Minibinder substitutions against a Verrucomicrobiota rhodanese domain-containing protein

Target, a rhodanese domain-containing protein from Verrucomicrobiota, or possibly one domain of it: MLLSILGMGGTWLVHPNLPPWNPMTLEEDEIDLEGALALENILWLDARGESAYLEDHIPGALLLNEDNWDEHFEAFIQVWDGLSALVVYCDSRTCAASKSVADHLKEDLGIEEIFVLKGGWQTWLKKVK

Starting minibinder, 86 residues: SMSPHARKKLMLHAQILEMRGHFVKKSKDEEKAKKIVARLEEIDAINADPDVSDEDKQKLLDQLKELVKDDPDAQKIYDRIVRLFQ

Predicted starting complex, target first:
């Protein structure tokens, strides 16, 4: 059931508070873990390095980073059904990469609705311990 | 690395998935959505077939264009599909 999407869309259209001065507010297309888990179906996209991915990753996540974009994107498109919500994550402390990957993916797919997990992999770890 | 031709075919398939998902999630008109999905499946099938004529490609694109003309988000996806067939 996707009725909550209408409320979120309406909120974002109303008007700007200037975003750079409100660090606790989610940036555009950012989603926290609770919000992500409320989505009906998620395909997680891991923007970290391959070594980090192979060591551990969100269950079902596909590696998708700029180092080997064509290979990763091809693998992603073979799995994605066009319906699952796309949520990109990286390591929260060092990582602009999740936004770079999300923007690249928006361009290649031609869509706007791609989320970035606030806090990245570290937020997932806190949840699952 | 992937050839430019192989990349275009992959990107076209991606656009077909995106438009299908768009109408499955948000369609108000189930019969129109079914027609759109059927056309997308036909376009995807000819994407895999190197022998399809430009005339046959254009006929399918024109049919899809008409079906999505009232949906601005779908028109953006349609425009990408057209570019990727070239």
């Amino acid at each position: 059931m996707l009725l909550s999407i209408l409320g979120m869309g309406g909120t974002w259209l109303v008007h700007p508070n200037l975003p750079p001065w409100n660090p606790m507010t989610l940036e555009e297309d950012e989603i926290d873990l609770e919000g992500a888990l409320a989505l009906e179906n998620i395909l997680w996209l891991d923007a970290r390095g391959e070594s980090a991915y192979l060591e551990d990753h969100i269950p079902g996540a596909l590696l998708l980073n700029e180092d080997n974009w064509d290979e990763h994107f091809e693998a992603f498109i073979q799995v994605w059904d066009g319906l699952s919500a796309l949520v990109v994550y990286c390591d929260s402390r060092t990582c602009a990469a999740s936004k770079s990957v999300a923007d690249h993916l928006k361009e290649d797919l031609g869509i706007e609705e791609i989320f970035v997990l606030k806090g990245g992999w570290q937020t997932w770890l806190k949840k699952v311990k | 690395s992937m050839s430019p031709h192989a990349r275009k075919k992959l990107m076209l398939h991606a656009q077909i998935l995106e438009m299908r998902g768009h109408f499955v999630k948000k369609s108000k008109d189930e019969e129109k959505a079914k027609k759109i999905v059927a056309r997308l499946e036909e376009i995807d099938a000819i994407n895999a077939d190197p022998d399809v004529s430009d005339e046959d490609k254009q006929k399918l694109l024109d049919q899809l264009k008409e079906l999505v003309k009232d949906d601005p988000d779908a028109q953006k996806i349609y425009d990408r599909i057209v570019r990727l067939f070239q």

The target site comprised D70, F73, E74, I77, E107, D108 and L109 in helices, and W80, D81, G82, L83, G110, I111 and E113 in loops. All structures and binding changes described here were computed, and none was measured. The starting design, which could not be placed confidently on the target, served as the first running best.

Round 1. According to the prediction, the variant with Q15R, L17M and R20K, all in binder helix 1, bound worse than the running best. Neither design had a reliable pose, so contacts could not explain the loss, and no single substitution could be blamed.

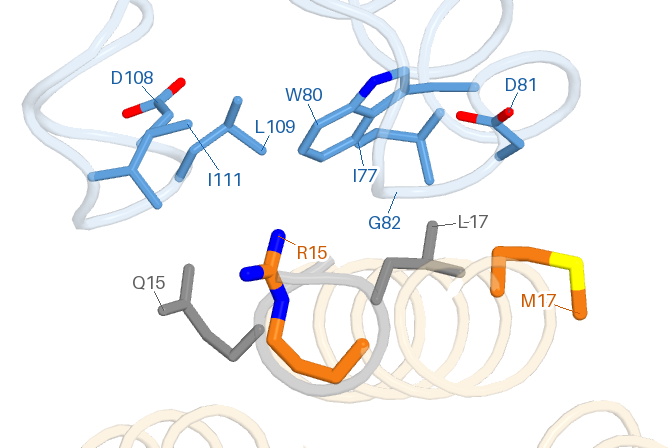
Q15R and L17M near target I77, W80, D81 and D108, with old side chains gray, new ones orange and target residues blue. Each close-up shows one of several predicted models, with close polar atoms joined by dashes; the discussion ignores those that don't recur across predictions.

Round 2. With L17F in helix 1, the binder was predicted to be a looser partner. The side chain became larger and aromatic, but placement on the target stayed uncertain, leaving the cause unknown.

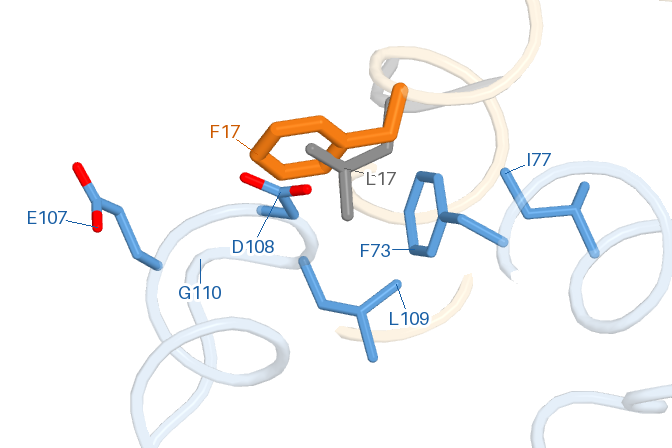
L17F near target F73, I77 and L109, with the old binder laid onto the new pose.

Round 3. The computed effect of A14L, Q15R and L17M together was unfavorable for binding. These helix 1 substitutions also left the pose unresolved, and their contributions could not be separated. The starting design remained the running best.

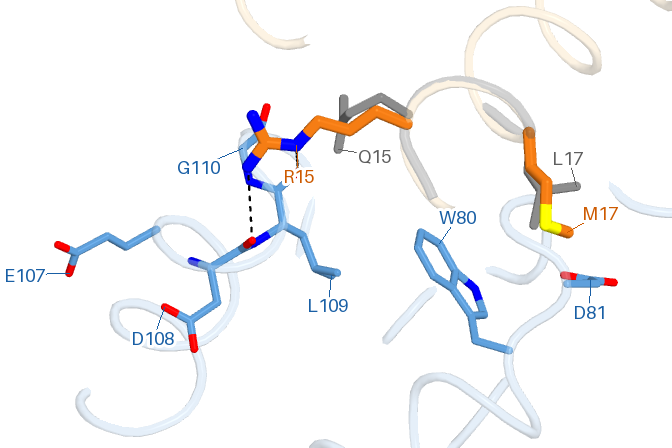
Q15R and L17M near target W80, D81, D108 and L109, with the old binder laid onto the new pose.

Round 4. The N47L variant was predicted to bind better and became the running best. The binder now had a credible pose, yet L47, in helix 2, made no lasting contact with the target. Leucine suits a helix better than asparagine does and may have steadied the fold, but the contacts did not explain the gain.

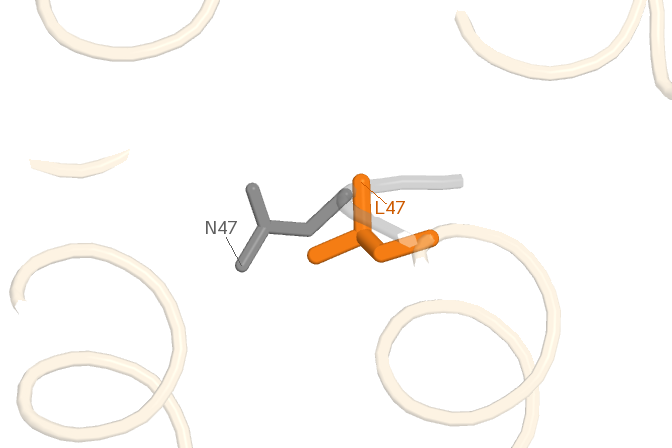
N47L, with no target residue close enough to be drawn.

Round 5. A14L in helix 1 made the binder a far looser partner in the prediction. Alanine had rested against target I77, and with leucine the binder could no longer be placed reliably. The helix probably lay too close to the target here to accommodate the larger side chain.

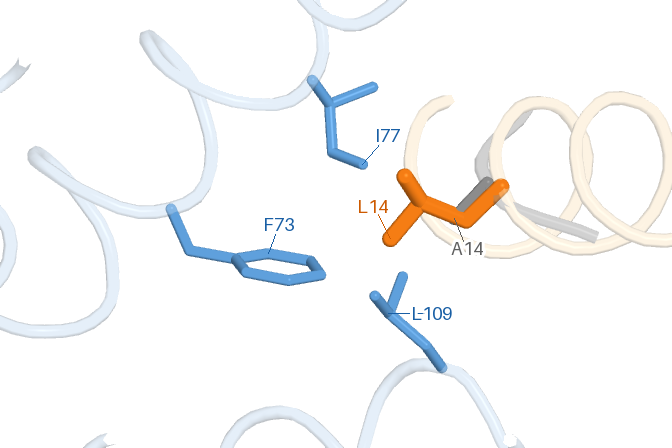
A14L near target F73, I77 and L109, with the variant laid onto the earlier design's pose.

Round 6. For H13K in helix 1, the predicted effect on binding was favorable, and the substitution was kept. Histidine had only grazed target I77, whereas lysine lay against it. The flexible hydrocarbon stem of lysine plausibly covered this nonpolar side chain better than the ring had.

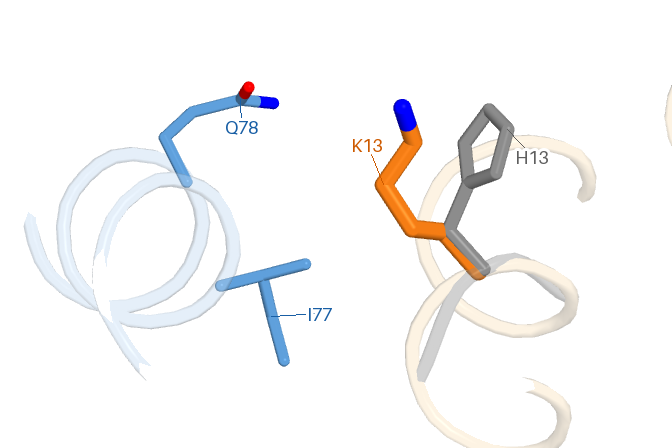
H13K beside target I77 and Q78.

Round 7. According to the prediction, the R80E variant bound worse than the running best. From binder helix 4, arginine had hydrogen-bonded to the backbone of target L109 and G110 and leaned on G110. Glutamate, shorter and unable to donate such bonds, kept no stable contact, which likely explained the loss. Binder L17 gained contact with target D81, while binder A14 left target I77.

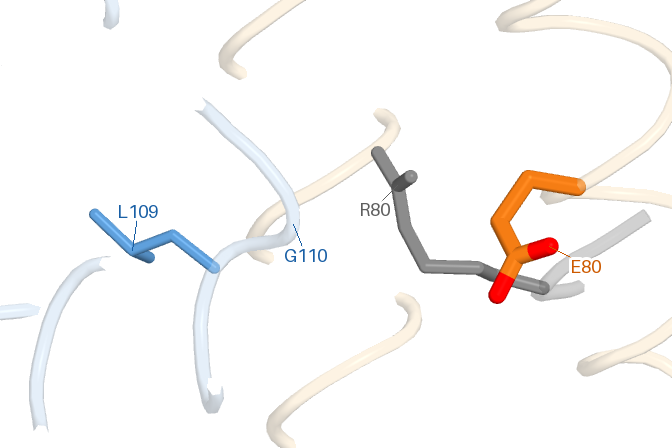
R80E beside target L109 and G110.

Round 8. With E18F in helix 1, the binder was predicted to be an essentially unchanged partner, so E18 stayed. Both side chains lay against target W80 and I111. An aromatic ring that reached only the same neighbors apparently offered no net advantage over the acid.

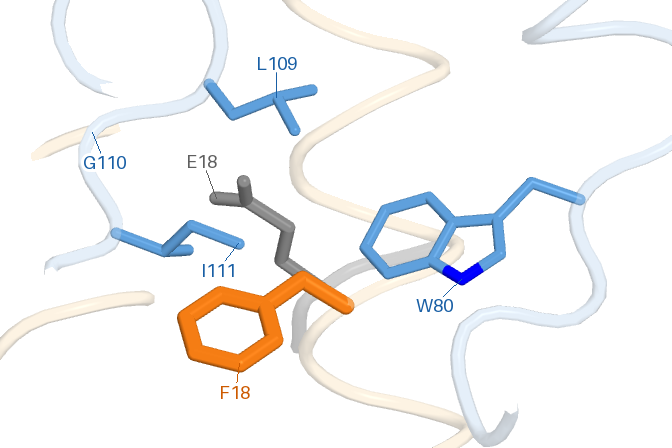
E18F among target W80, L109, G110 and I111.

Round 9. The computed effect of M2Y, in the binder's N-terminal loop, was unfavorable for binding. Methionine had rested on target E74. Tyrosine kept that contact, added a hydrogen bond to E74 and reached target D70. These richer contacts did not account for the poorer result.

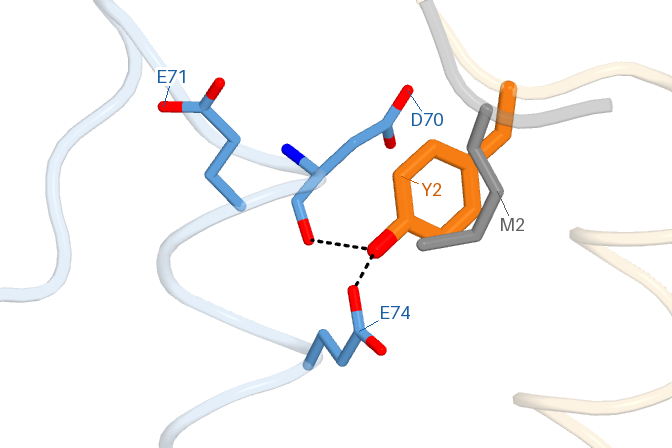
M2Y near target D70, E71 and E74.

Round 10. The L10F variant was predicted to bind far worse than the running best. Leucine, in helix 1, had nestled among target F73, E74 and I77, and with phenylalanine no dependable pose remained. Since both residues are hydrophobic, the size or rigid shape of the ring was the likely problem.

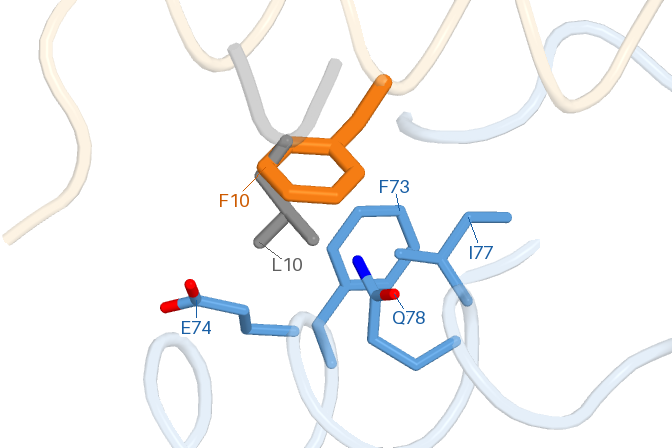
L10F near target F73, E74, I77 and Q78.

Round 11. L17A in helix 1 gave the target a looser predicted partner. Leucine had pressed against target I77, while alanine only brushed target W80, D81 and G82. Binder M2 also lost its contact with target E74. A methyl group seemed too short to provide the same hydrophobic cover.

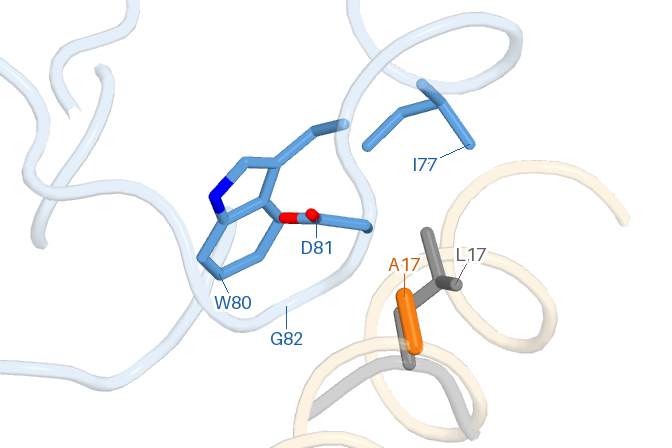
L17A near target I77, W80, D81 and G82.

Round 12. For E18L, the modelled effect on binding was favorable, and it joined N47L and H13K in the running best. Leucine kept the contacts with target W80 and I111 and added L109. Phenylalanine had neither engaged L109 nor helped, which suggested that fit mattered more than hydrophobicity alone.

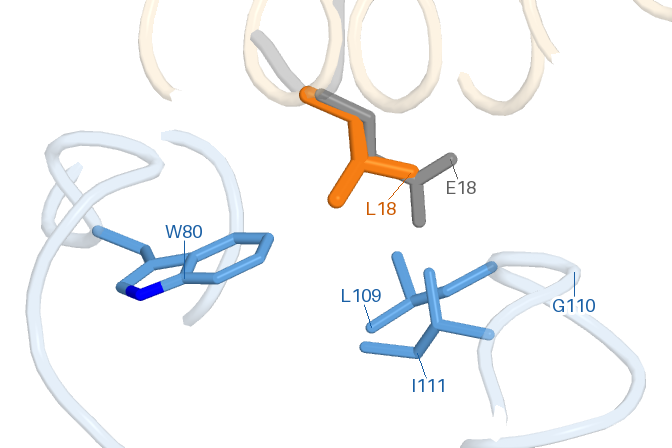
E18L among target W80, L109, G110 and I111.

Round 13. According to the prediction, the variant with R7K, L18N and G21R, all in helix 1, bound better, and it became the running best. K7 preserved the salt bridge to target D70. N18 gave up leucine's packing against target W80 and L109, kept I111, and hydrogen-bonded to the backbone of L109 and G110. Where glycine had merely skimmed target G82 and L83, R21 lay along W80, G82 and I111 and formed a salt bridge with E113. Binder Q15 gained a hydrogen bond to the backbone of target D108, and binder L17 reached target G82. Binder A14 shifted from target I77 to F73, which binder M11 released. The new polar contacts plausibly helped, but this round alone could not apportion the credit.

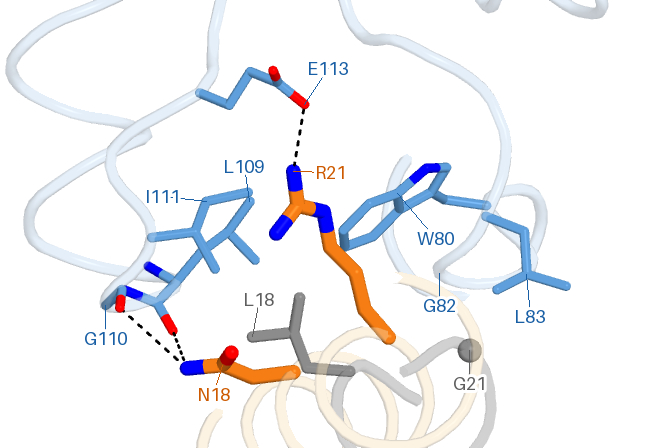
L18N and G21R near target W80, G82, L109, G110, I111 and E113.

Round 14. With A14L built into this new running best, the binder was predicted to be a far looser partner. Leucine met target L109 where alanine had met F73. Binder K7 lost its salt bridge to target D70, and binder M11 and Q15 lost their contacts with target D108, although R21 gained a hydrogen bond to the backbone of target G82. The extra bulk probably displaced helix 1.

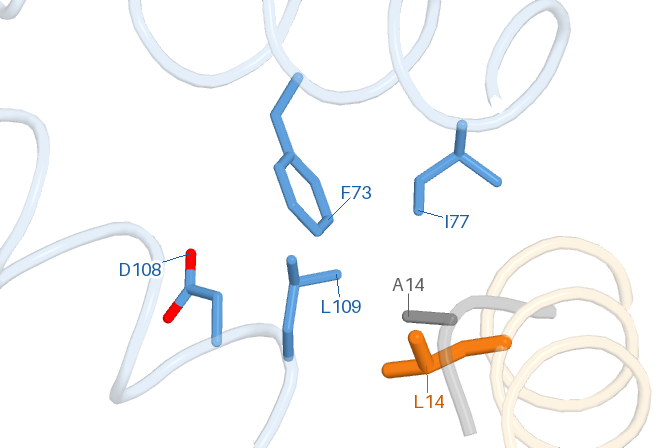
A14L among target F73, I77, D108 and L109.

Round 15. The computed effect of N18L, E30P and K76E together was strongly unfavorable for binding. L18 traded the backbone hydrogen bonds to target L109 and G110 for packing against W80 and L109. Binder Q15 and R80 lost their bonds to the backbone of target D108 and E107, respectively. Binder M11 replaced A14 against target F73, and R21 gained a bond to the backbone of target G82. Binder positions 30 (helix 2) and 76 (helix 4) had no persistent target contact before or after, though proline can disturb a helix. The three effects could not be separated here.

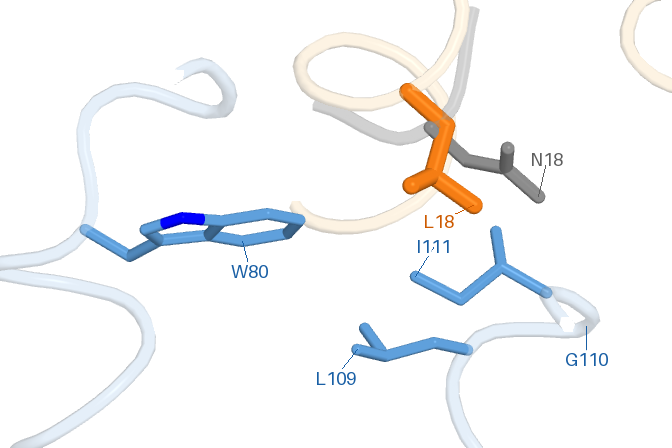
N18L among target W80, L109, G110 and I111.

Round 16. The variant with N18L alone was predicted to bind far worse than the running best. Leucine again sat against target W80, L109 and I111 without asparagine's hydrogen bonds. Binder A14 lost target F73, Q15 lost its bond to target D108, and R21 left target I111 while bonding to the G82 backbone. N18L was thus enough for a large loss. Leucine had beaten glutamate earlier, but alongside K7 and R21, an amide able to pair with the target backbone appeared much more valuable.

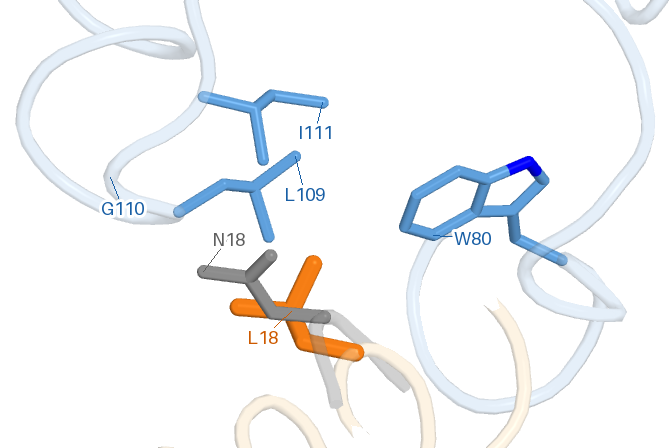
N18L beside target W80, L109, G110 and I111.

Round 17. S1N, A14L and M19L together made the binder a far looser partner in the prediction. N1, in the terminal loop, gained only a glancing contact with target D70, and position 19 in helix 1 had no steady partner either way. L14 moved from target F73 to L109, with the same losses at target D70 and D108 as in round 14. A14L was therefore the likely main cause.

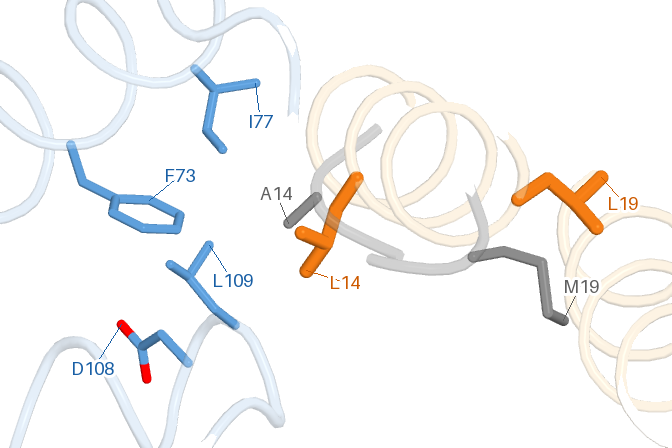
A14L and M19L, with target F73, I77, D108 and L109.

Round 18. For A14S, the predicted effect on binding was about neutral, and alanine stayed. Serine kept the contact with target F73 and added I77, while binder K25 no longer rested against target L83. Together with the leucine results, this suggested that small size mattered more than polarity at position 14.

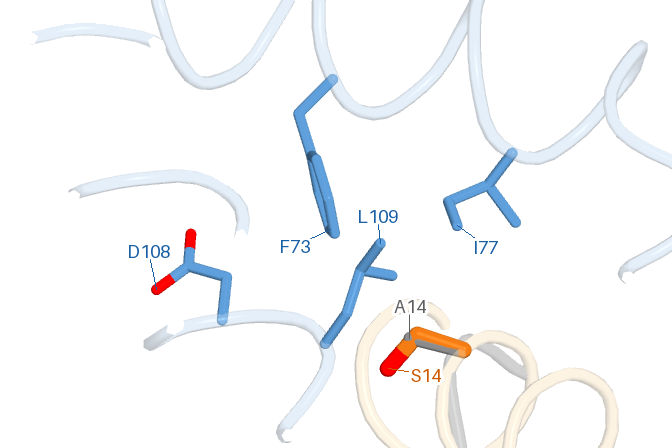
A14S among target F73, I77, D108 and L109.

Round 19. According to the prediction, the R21T variant bound worse than the running best. Threonine kept target G82 but lost W80, I111 and the salt bridge to E113. Binder N18 lost its hold on target G110 and I111, and binder L17 left target D81. New packing by binder K7 on target D70 and binder M11 on target F73 did not compensate. Arginine's reach and charge probably helped secure its neighbors too.

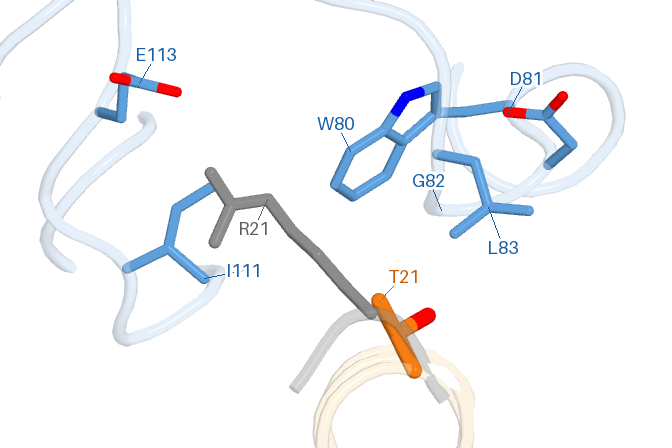
R21T near target W80, G82, L83, I111 and E113.

The best design overall came from round 13 and carried R7K, H13K, E18N, G21R and N47L relative to the start. It was predicted to bind far better than the starting design, with a confidently modelled interface.

Final sequence: SMSPHAKKKLMLKAQILNMRRHFVKKSKDEEKAKKIVARLEEIDAILADPDVSDEDKQKLLDQLKELVKDDPDAQKIYDRIVRLFQ

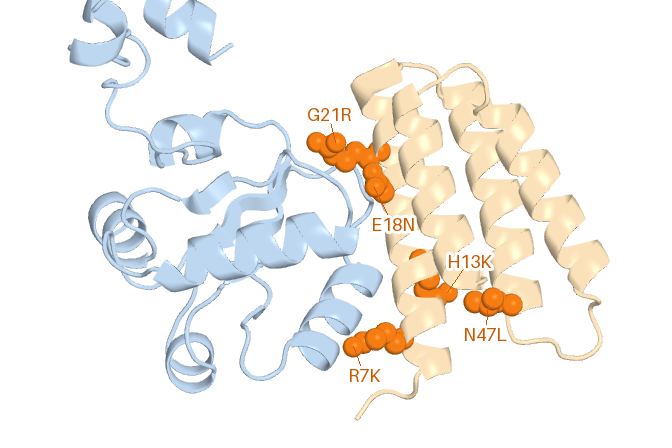
The whole final complex, with the target pale blue, the binder pale orange and side chains that differ from the start as orange spheres.

The predictions favored a binder that laid helix 1 closely over target F73, I77 and W80. That meant leucine at binder positions 10 and 17, lysine at 13 to cover target I77, and a small residue, alanine or serine, at 14. Around this center they favored hydrogen bonds to the target backbone: binder Q15, N18 and R80 engaged the stretch from E107 to G110, and binder R20 and K25 engaged D81 and L83. Basic side chains at binder positions 7 and 21 paired with target D70 and E113. Of these polar residues, N18, R21 and R80 were each supported by a single substitution. Leucine was also favored at binder position 47, outside the interface.

The predictions most strongly disfavored added bulk at binder positions 10 and 14, and leucine in place of N18. They also argued against shortening L17 or R21, reversing the charge of R80, and tyrosine at position 2, despite the contacts it added.